Fitting a minibinder to a bacterial pleckstrin homology domain

How does a small helical protein cover a surface where oily leucine, isoleucine and phenylalanine side chains lie among histidines and positive charges? Burying nonpolar groups is favorable, but any polar group buried with them needs a partner to replace the water it loses. This is the problem posed by a site on a bacterial pleckstrin homology domain-containing protein from Bacillota. Every structure and effect described here is predicted, and none comes from measurement.

Target sequence: MNKYYASTKEEIINKSLNLLTRIHIKHLFTHQGEIQITDKSIILKDWKTIEWNDIKKVDMENDEIVSSKMFATQSRLFFMKSSKPIRLILNNNEVIYLYVNWNFATGLSDNKKIYERIKNN

Starting binder, 94 residues: GPEAKLEALYGKATPKELPTLLEIFTEDIQDLIAKRNFEALERFVRGVAMVAKILARRFKPEIIRFLERALRILEPHRGKAYDAARDIKKEVAN

Modelled complex:
């Protein structure tokens, strides 16, 4: 089962910061559940379905809102950096940050694999 | 340094946040054991030990209890992670 954590830029900007939101994606990111990637869409169960035609751009870049330095680097005590986020930029310019199968203790995720799947559609 | 960055982040932990934080640490220790990722387990527990030292200045009884639980979980898999948890528990208790 592929578990996602996702949030819009606006949801993260409006979130109150505390220790837990600074160290763990499940506390910073508003939505989580099962992810399914189909021929037509990305299904984020319990939240939304994003059709391929709605996506203007996808990348794996840190930005000033979400970066690999925010989470597991500090929570993993600077021993390993967390994976970079997947950024989905929609046609309406909404930004969605996505992590798939992210692990707090290691900072690793399946984001590279999922990004390549998304990019190749 | 590294200790200053950890103090800046974890030194601000509140009593309300502490139980959730310790459960996060416990769950990930258990997960790394279940996956038999003992290299990552050692690195993680060494990091947790550094954080435990910071937290123990304000939450000594809670941290001792957490370390006792962590040692029970780690005992069947004795190694560098177990030793790190044991050593920091001894330091915190003094």
């Amino acid at each position: 089962m592929n578990k996602y954590y996702a949030s819009t830029k606006e949801e993260i900007i409006n979130k109150s910061l505390n220790l837990l939101t600074r160290i763990h994606i499940k506390h910073l990111f508003t939505h989580q559940g099962e992810i399914q990637i189909t021929d037509k869409s990305i299904i984020l169960k319990d939240w939304k379905t994003i059709e391929w035609n709605d996506i203007k751009k996808v990348d794996m870049e840190n930005d000033e809102i979400v970066s690999s330095k925010m989470f597991a680097t500090q929570s993993r005590l600077f021993f390993m950096k967390s994976s970079k986020p997947i950024r989905l930029i929609l046609n309406n310019n909404e930004v969605i940050y996505l992590y798939v199968n992210w692990n707090f203790a290691t900072g690793l995720s399946d984001n590279k694999k999922i990004y390549e799947r998304i990019k190749n559609n | 340094g590294p200790e200053a960055k950890l103090e800046a982040l974890y030194g601000k932990a509140t009593p309300k946040e502490l139980p959730t934080l310790l459960e996060i640490f416990t769950e990930d220790i258990q997960d790394l054991i279940a996956k038999r990722n003992f290299e990552a387990l050692e690195r993680f527990v060494r990091g947790v030990a550094m954080v435990a030292k910071i937290l123990a200045r304000r939450f000594k009884p809670e941290i001792i209890r957490f370390l006792e639980r962590a040692l029970r979980i780690l005992e069947p898999h004795r190694g560098k992670a177990y030793d790190a948890a044991r050593d920091i528990k001894k330091e915190v208790a003094n």

Each mutant is made from, and compared with, the best design so far, called the template. Edits always refer to binder residues.

What happens when Y10W in helix 1 is combined with F25D in helix 2?

Prediction: Computed affinity falls. In the template, binder Y10 rests against target L19, I23 and S75, and binder F25 meets target F104. The mutant cannot be placed reliably, so its contacts are unknown. Trading an aromatic ring for a charge beside a phenylalanine is plausibly costly, though the bulkier tryptophan may also contribute.

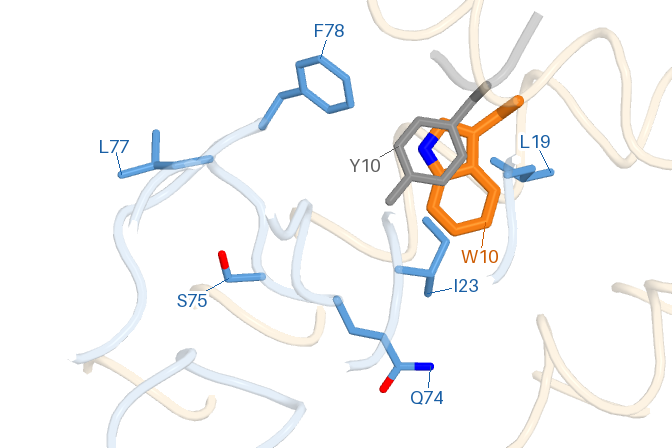
Y10W near target L19, I23 and S75, with the old side chain gray, the new one orange and target residues blue. Each close-up shows one of several predicted models, with close polar atoms joined by dashes; the text counts only contacts that most of the models share.

How does the binder fare with A13F in a loop and T20M in helix 2?

Prediction: It comes out behind. Binder A13 only grazes target L19, while binder T20 lies against target L20. Both edits add nonpolar bulk near leucines, yet no dependable binding geometry emerges, and the contacts leave the loss unexplained.

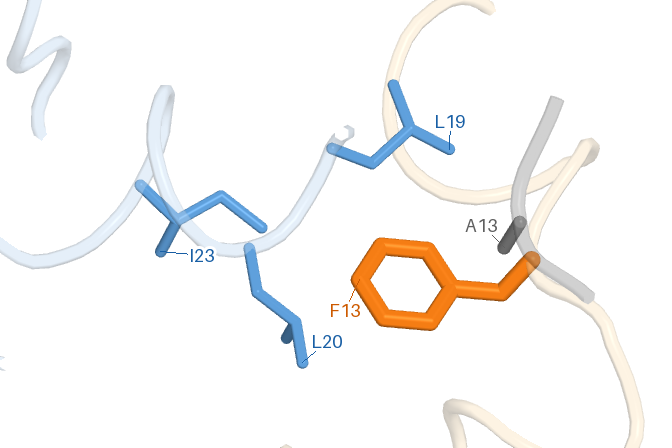
A13F beside target L19, L20 and I23.

What follows from L6R in helix 1 together with D31E in helix 2?

Prediction: The result is a predicted loss. Binder L6 originally leans on target F78, and binder D31 hydrogen-bonds to target N103. The mutant's placement is uncertain. Arginine may suit the aromatic contact poorly, or the extra methylene of glutamate may misalign the hydrogen bond.

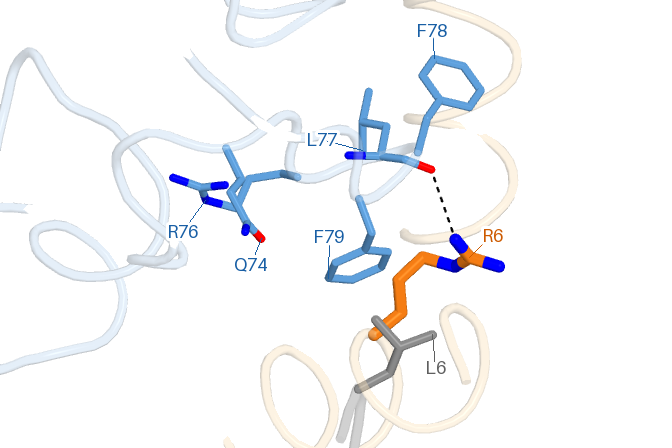
L6R with target R76, L77 and F78.

Does pairing D28L in helix 2 with A40Q in helix 3 make a difference?

Prediction: Modelled affinity drops. Binder D28 sits against target F104 and A105 and hydrogen-bonds to the backbone of the latter, while binder A40 just brushes target T106. A leucine side chain cannot make that bond, but without a trustworthy model of the complex, neither edit can be singled out.

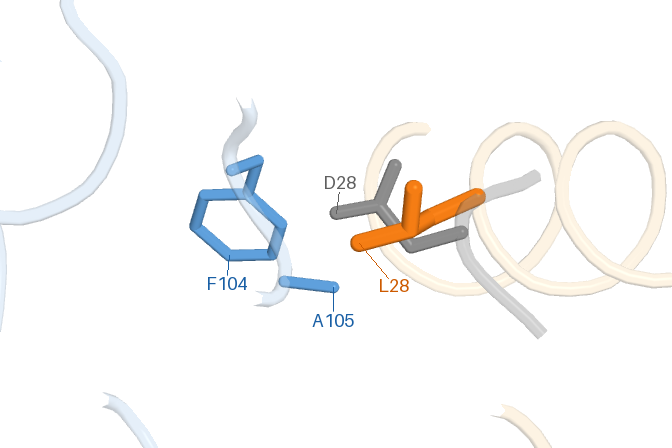
D28L next to target F104 and A105.

What is the effect of E17L in helix 2 plus V48E in helix 3?

Prediction: There is a large predicted loss. Binder E17 contacts target L19 and L20 and hydrogen-bonds to the L19 backbone, whereas binder V48 has no consistent target partner. The mutant finds no convincing position. Leucine removes a hydrogen-bonding group, and a charge at position 48 might disturb the binder's own packing.

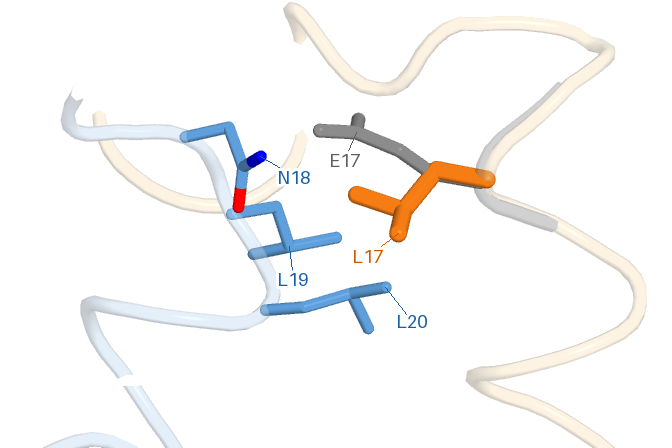
E17L near target N18, L19 and L20, with the mutant laid onto the template's pose.

Where do L21M and I24Q, both in helix 2, leave the design?

Prediction: It falls behind the template. Binder L21 lightly touches target L19, L20 and I23, and binder I24 nestles against target H24 and F104. The new contacts are unresolved, but a polar amide may be a poor substitute for a hydrocarbon beside those rings.

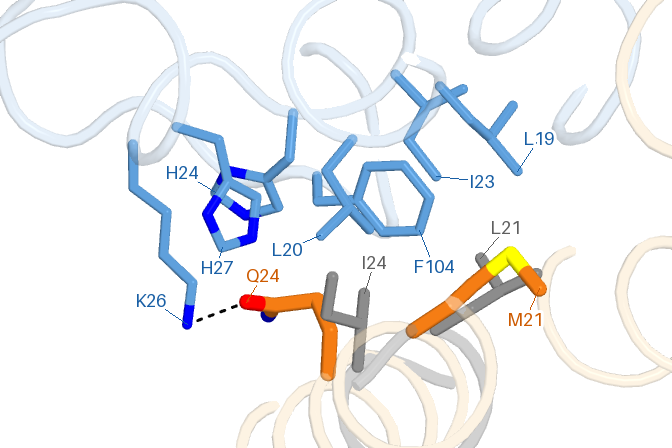
I24Q and L21M among target L19, L20, I23, H24 and F104.

How do L6Q in helix 1 and F44Y in helix 3 affect the interface?

Prediction: Expected affinity falls. The template sets binder L6 against target F78 and binder F44 against target F104 and A105. Both edits bring polar groups to nonpolar contacts, which could carry a cost in shedding water, although the mutant's arrangement is too uncertain to confirm this.

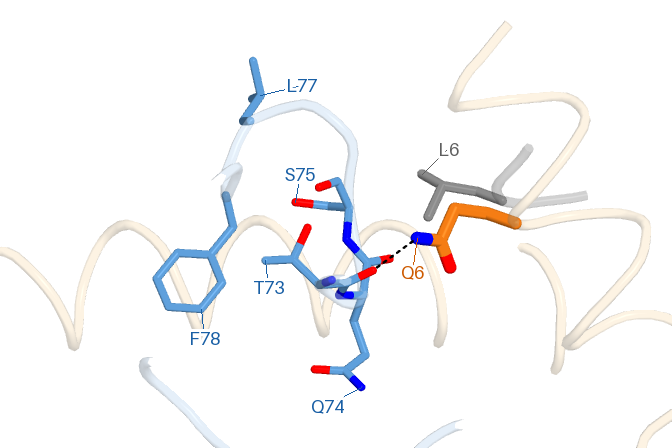
L6Q alongside target T73, L77 and F78.

What if helix 2 carries E17V and I24Q together?

Prediction: This mutant comes out behind, with no reliable placement. Valine cannot reproduce the hydrogen bond from binder E17 to the backbone of target L19, and glutamine puts a polar group where isoleucine meets target H24 and F104. Either could account for the loss.

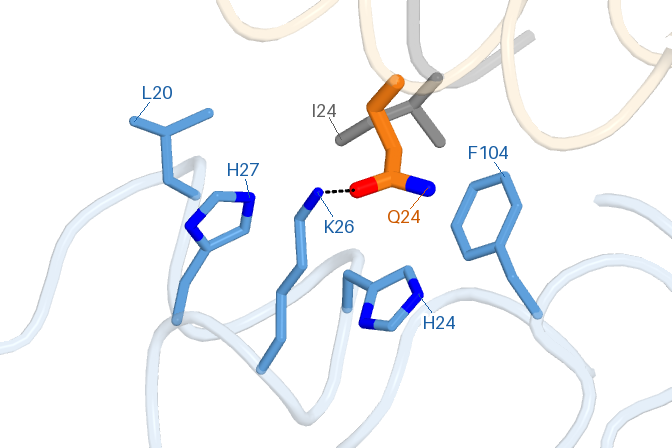
I24Q with target H24, K26, H27 and F104.

What comes of P2S in helix 1 and T20E in helix 2?

Prediction: Computed affinity rises sharply, and this mutant becomes the template. Binder E20 keeps threonine's contact with target L20, adds a salt bridge to target K26, and both touches and hydrogen-bonds to target H27. Binder S2 gives up proline's contact with target F78, and binder K5 comes near the like-charged target R76. Glutamate therefore seems the likelier source of the gain, since its carbon chain can lie along a leucine while its carboxylate reaches polar partners, but the edits are not tested separately.

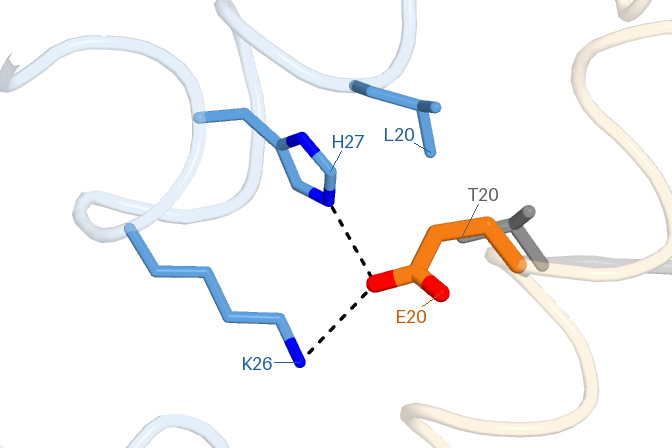
T20E beside target L20, K26 and H27.

How does the new template respond to I24L and D28G in helix 2?

Prediction: It makes a predicted gain, and both edits join the template. Binder L24 retains isoleucine's contacts with target H24 and F104 but no longer touches target K26. Binder G28 only skims target A105, giving up aspartate's backbone hydrogen bond there and its contact with target F104. Lost contacts do not by themselves explain a gain. Perhaps leucine fits better, or removing a carboxylate from a nonpolar patch outweighs the missing bond.

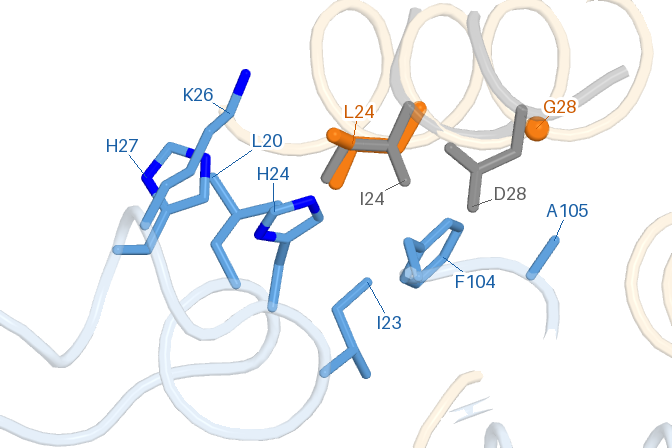
I24L and D28G near target H24, K26, F104 and A105.

What do the neighboring helix 2 edits L24Q and F25R do?

Prediction: Modelled affinity falls. Binder Q24 still meets target H24 and F104 and adds a hydrogen bond to target H27, while binder R25 takes over the contact with target F104. Binder L21 and R43 pick up packing contacts, but binder E17 loses its bond to the target L19 backbone. Polar side chains may touch the same aromatic ring without giving the same benefit.

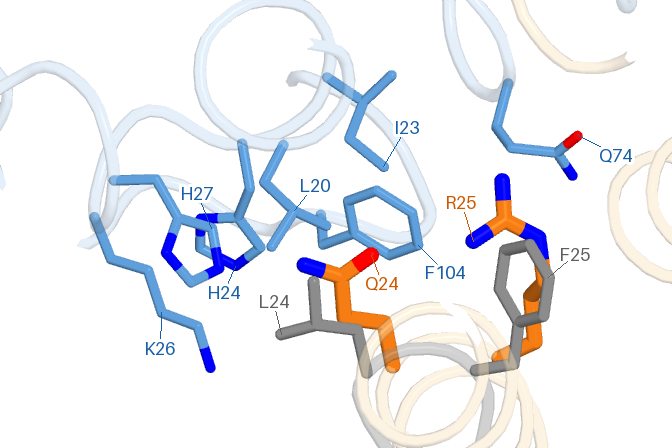
L24Q and F25R with target H24, H27 and F104.

How does L24N perform alongside R43M in helix 3?

Prediction: The mutant comes out far behind. Binder N24 stays against target H24 and F104 and hydrogen-bonds to target K26 and H27. Binder M43 keeps the contact with target F78 and adds target M80, and binder E27 forms a salt bridge with target K26. However, binder E20 loses its hydrogen bond to target H27. Asparagine may be competing for that partner while supplying less nonpolar surface than leucine.

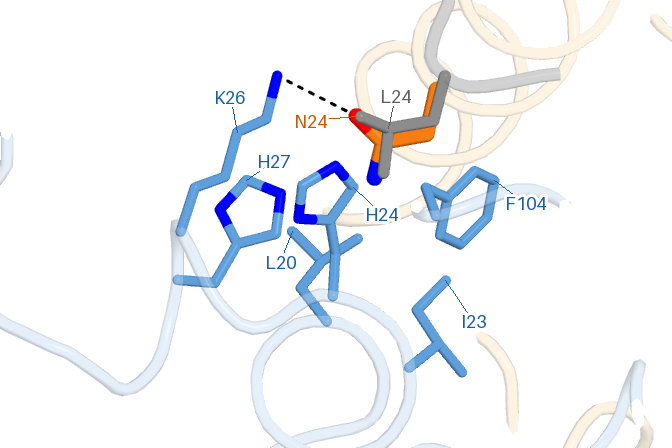
L24N amid target H24, K26, H27 and F104.

What results when the loop edit A13L accompanies L24D?

Prediction: Expected affinity falls steeply. Binder D24 forms a salt bridge with target K26 but abandons target H24 and F104. Binder L13 reaches target I23, where alanine only grazed target L19. The whole binder shifts, gaining contacts at target L77 and H24 while binder L9 and Y10 come away from target L19. The new charge pair apparently fails to repay the lost packing.

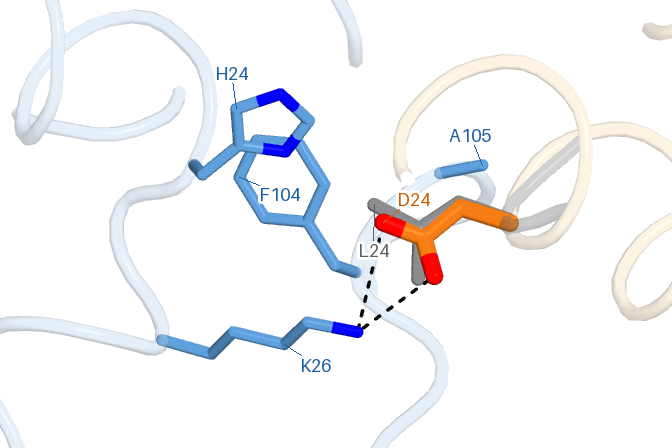
L24D near target H24, K26 and F104, with the old binder laid onto the new pose.

Where does a mutant with K5Y in helix 1 and F44M in helix 3 stand?

Prediction: It shows a predicted loss. Binder Y5 touches and hydrogen-bonds to target T73, whereas lysine has no stable partner. Binder M44 keeps target F104 and A105 but exchanges target L77 for F78, which binder R43 no longer contacts. These changes give no clear cause, though flexible methionine may fill the space less well than a rigid ring.

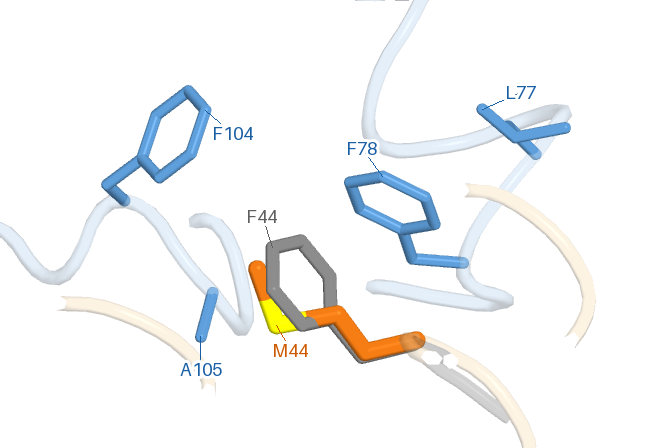
F44M among target L77, F78, F104 and A105.

What happens with K5Q and L24N?

Prediction: The predicted loss is large. Binder Q5 makes only glancing contact with target L77. Binder N24 again hydrogen-bonds to target K26 and H27, binder E27 pairs with target K26, and binder E20 loses its bond to target H27. Seeing the same rearrangement with a different companion edit strengthens the inference that asparagine is responsible.

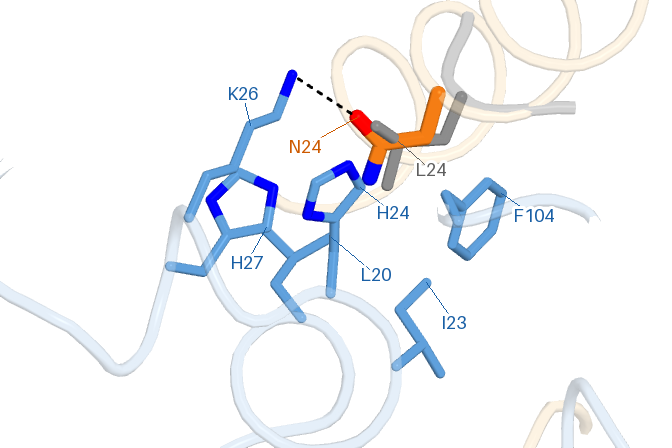
L24N beside target H24, K26, H27 and F104.

How do the aromatic edits E17Y and E20F in helix 2 compare with the template?

Prediction: They leave the mutant far behind. Binder Y17 lies against target N18, L19 and L20 but lacks glutamate's backbone hydrogen bond. Binder F20 keeps only target L20, losing the salt bridge to target K26 and the contacts with target H27. The rings probably cannot replace what the carboxylates provide, although each edit's share is unknown.

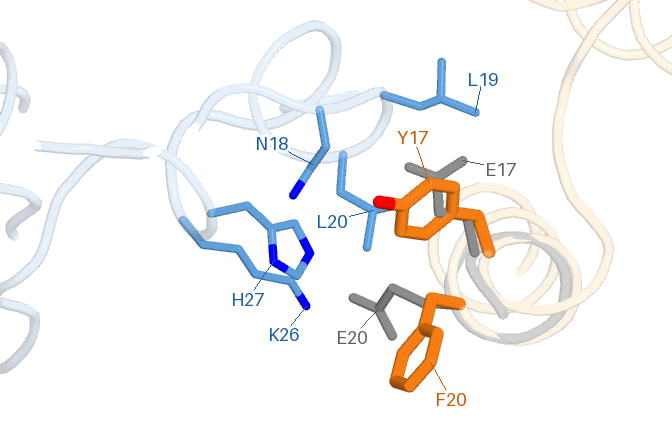
E17Y and E20F with target N18, L19, L20, K26 and H27.

The best design overall carries P2S, T20E, I24L and D28G. It comes out far ahead of the start in the prediction, and its interface is modelled with confidence.

Final sequence: GSEAKLEALYGKATPKELPELLELFTEGIQDLIAKRNFEALERFVRGVAMVAKILARRFKPEIIRFLERALRILEPHRGKAYDAARDIKKEVAN

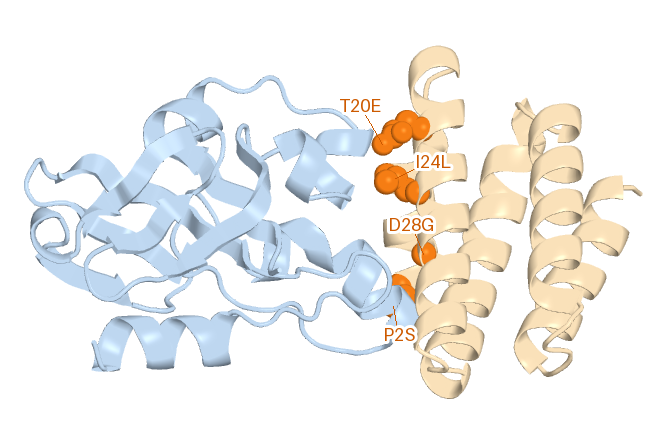
The final complex, with the target pale blue, the binder pale orange and the side chains that differ from the start shown as orange spheres.

The predictions favor a broad nonpolar interface with well-placed acidic groups. On helix 1, binder L9 and Y10 cover target L19 and I23. On helix 2, binder L24 and F25 meet target F104, and binder L32 meets target A105. On helix 3, binder A40 and R43 lie against target F78, while the ring of binder F44 spans target L77, F104 and A105. The acids each have a specific partner: binder E17 bonds to the target L19 backbone, binder E20 to target K26 and H27, and binder D31 to target N103.

Because the edits come in pairs, preferences at single positions remain inferences. The predictions favor glutamate at binder positions 17 and 20, leucine at 24 together with glycine at 28, and phenylalanine at 25 and 44. They disfavor exchanging those glutamates for aliphatic or aromatic side chains and, most consistently, placing a polar or charged residue at position 24, even when it makes new hydrogen bonds or a salt bridge.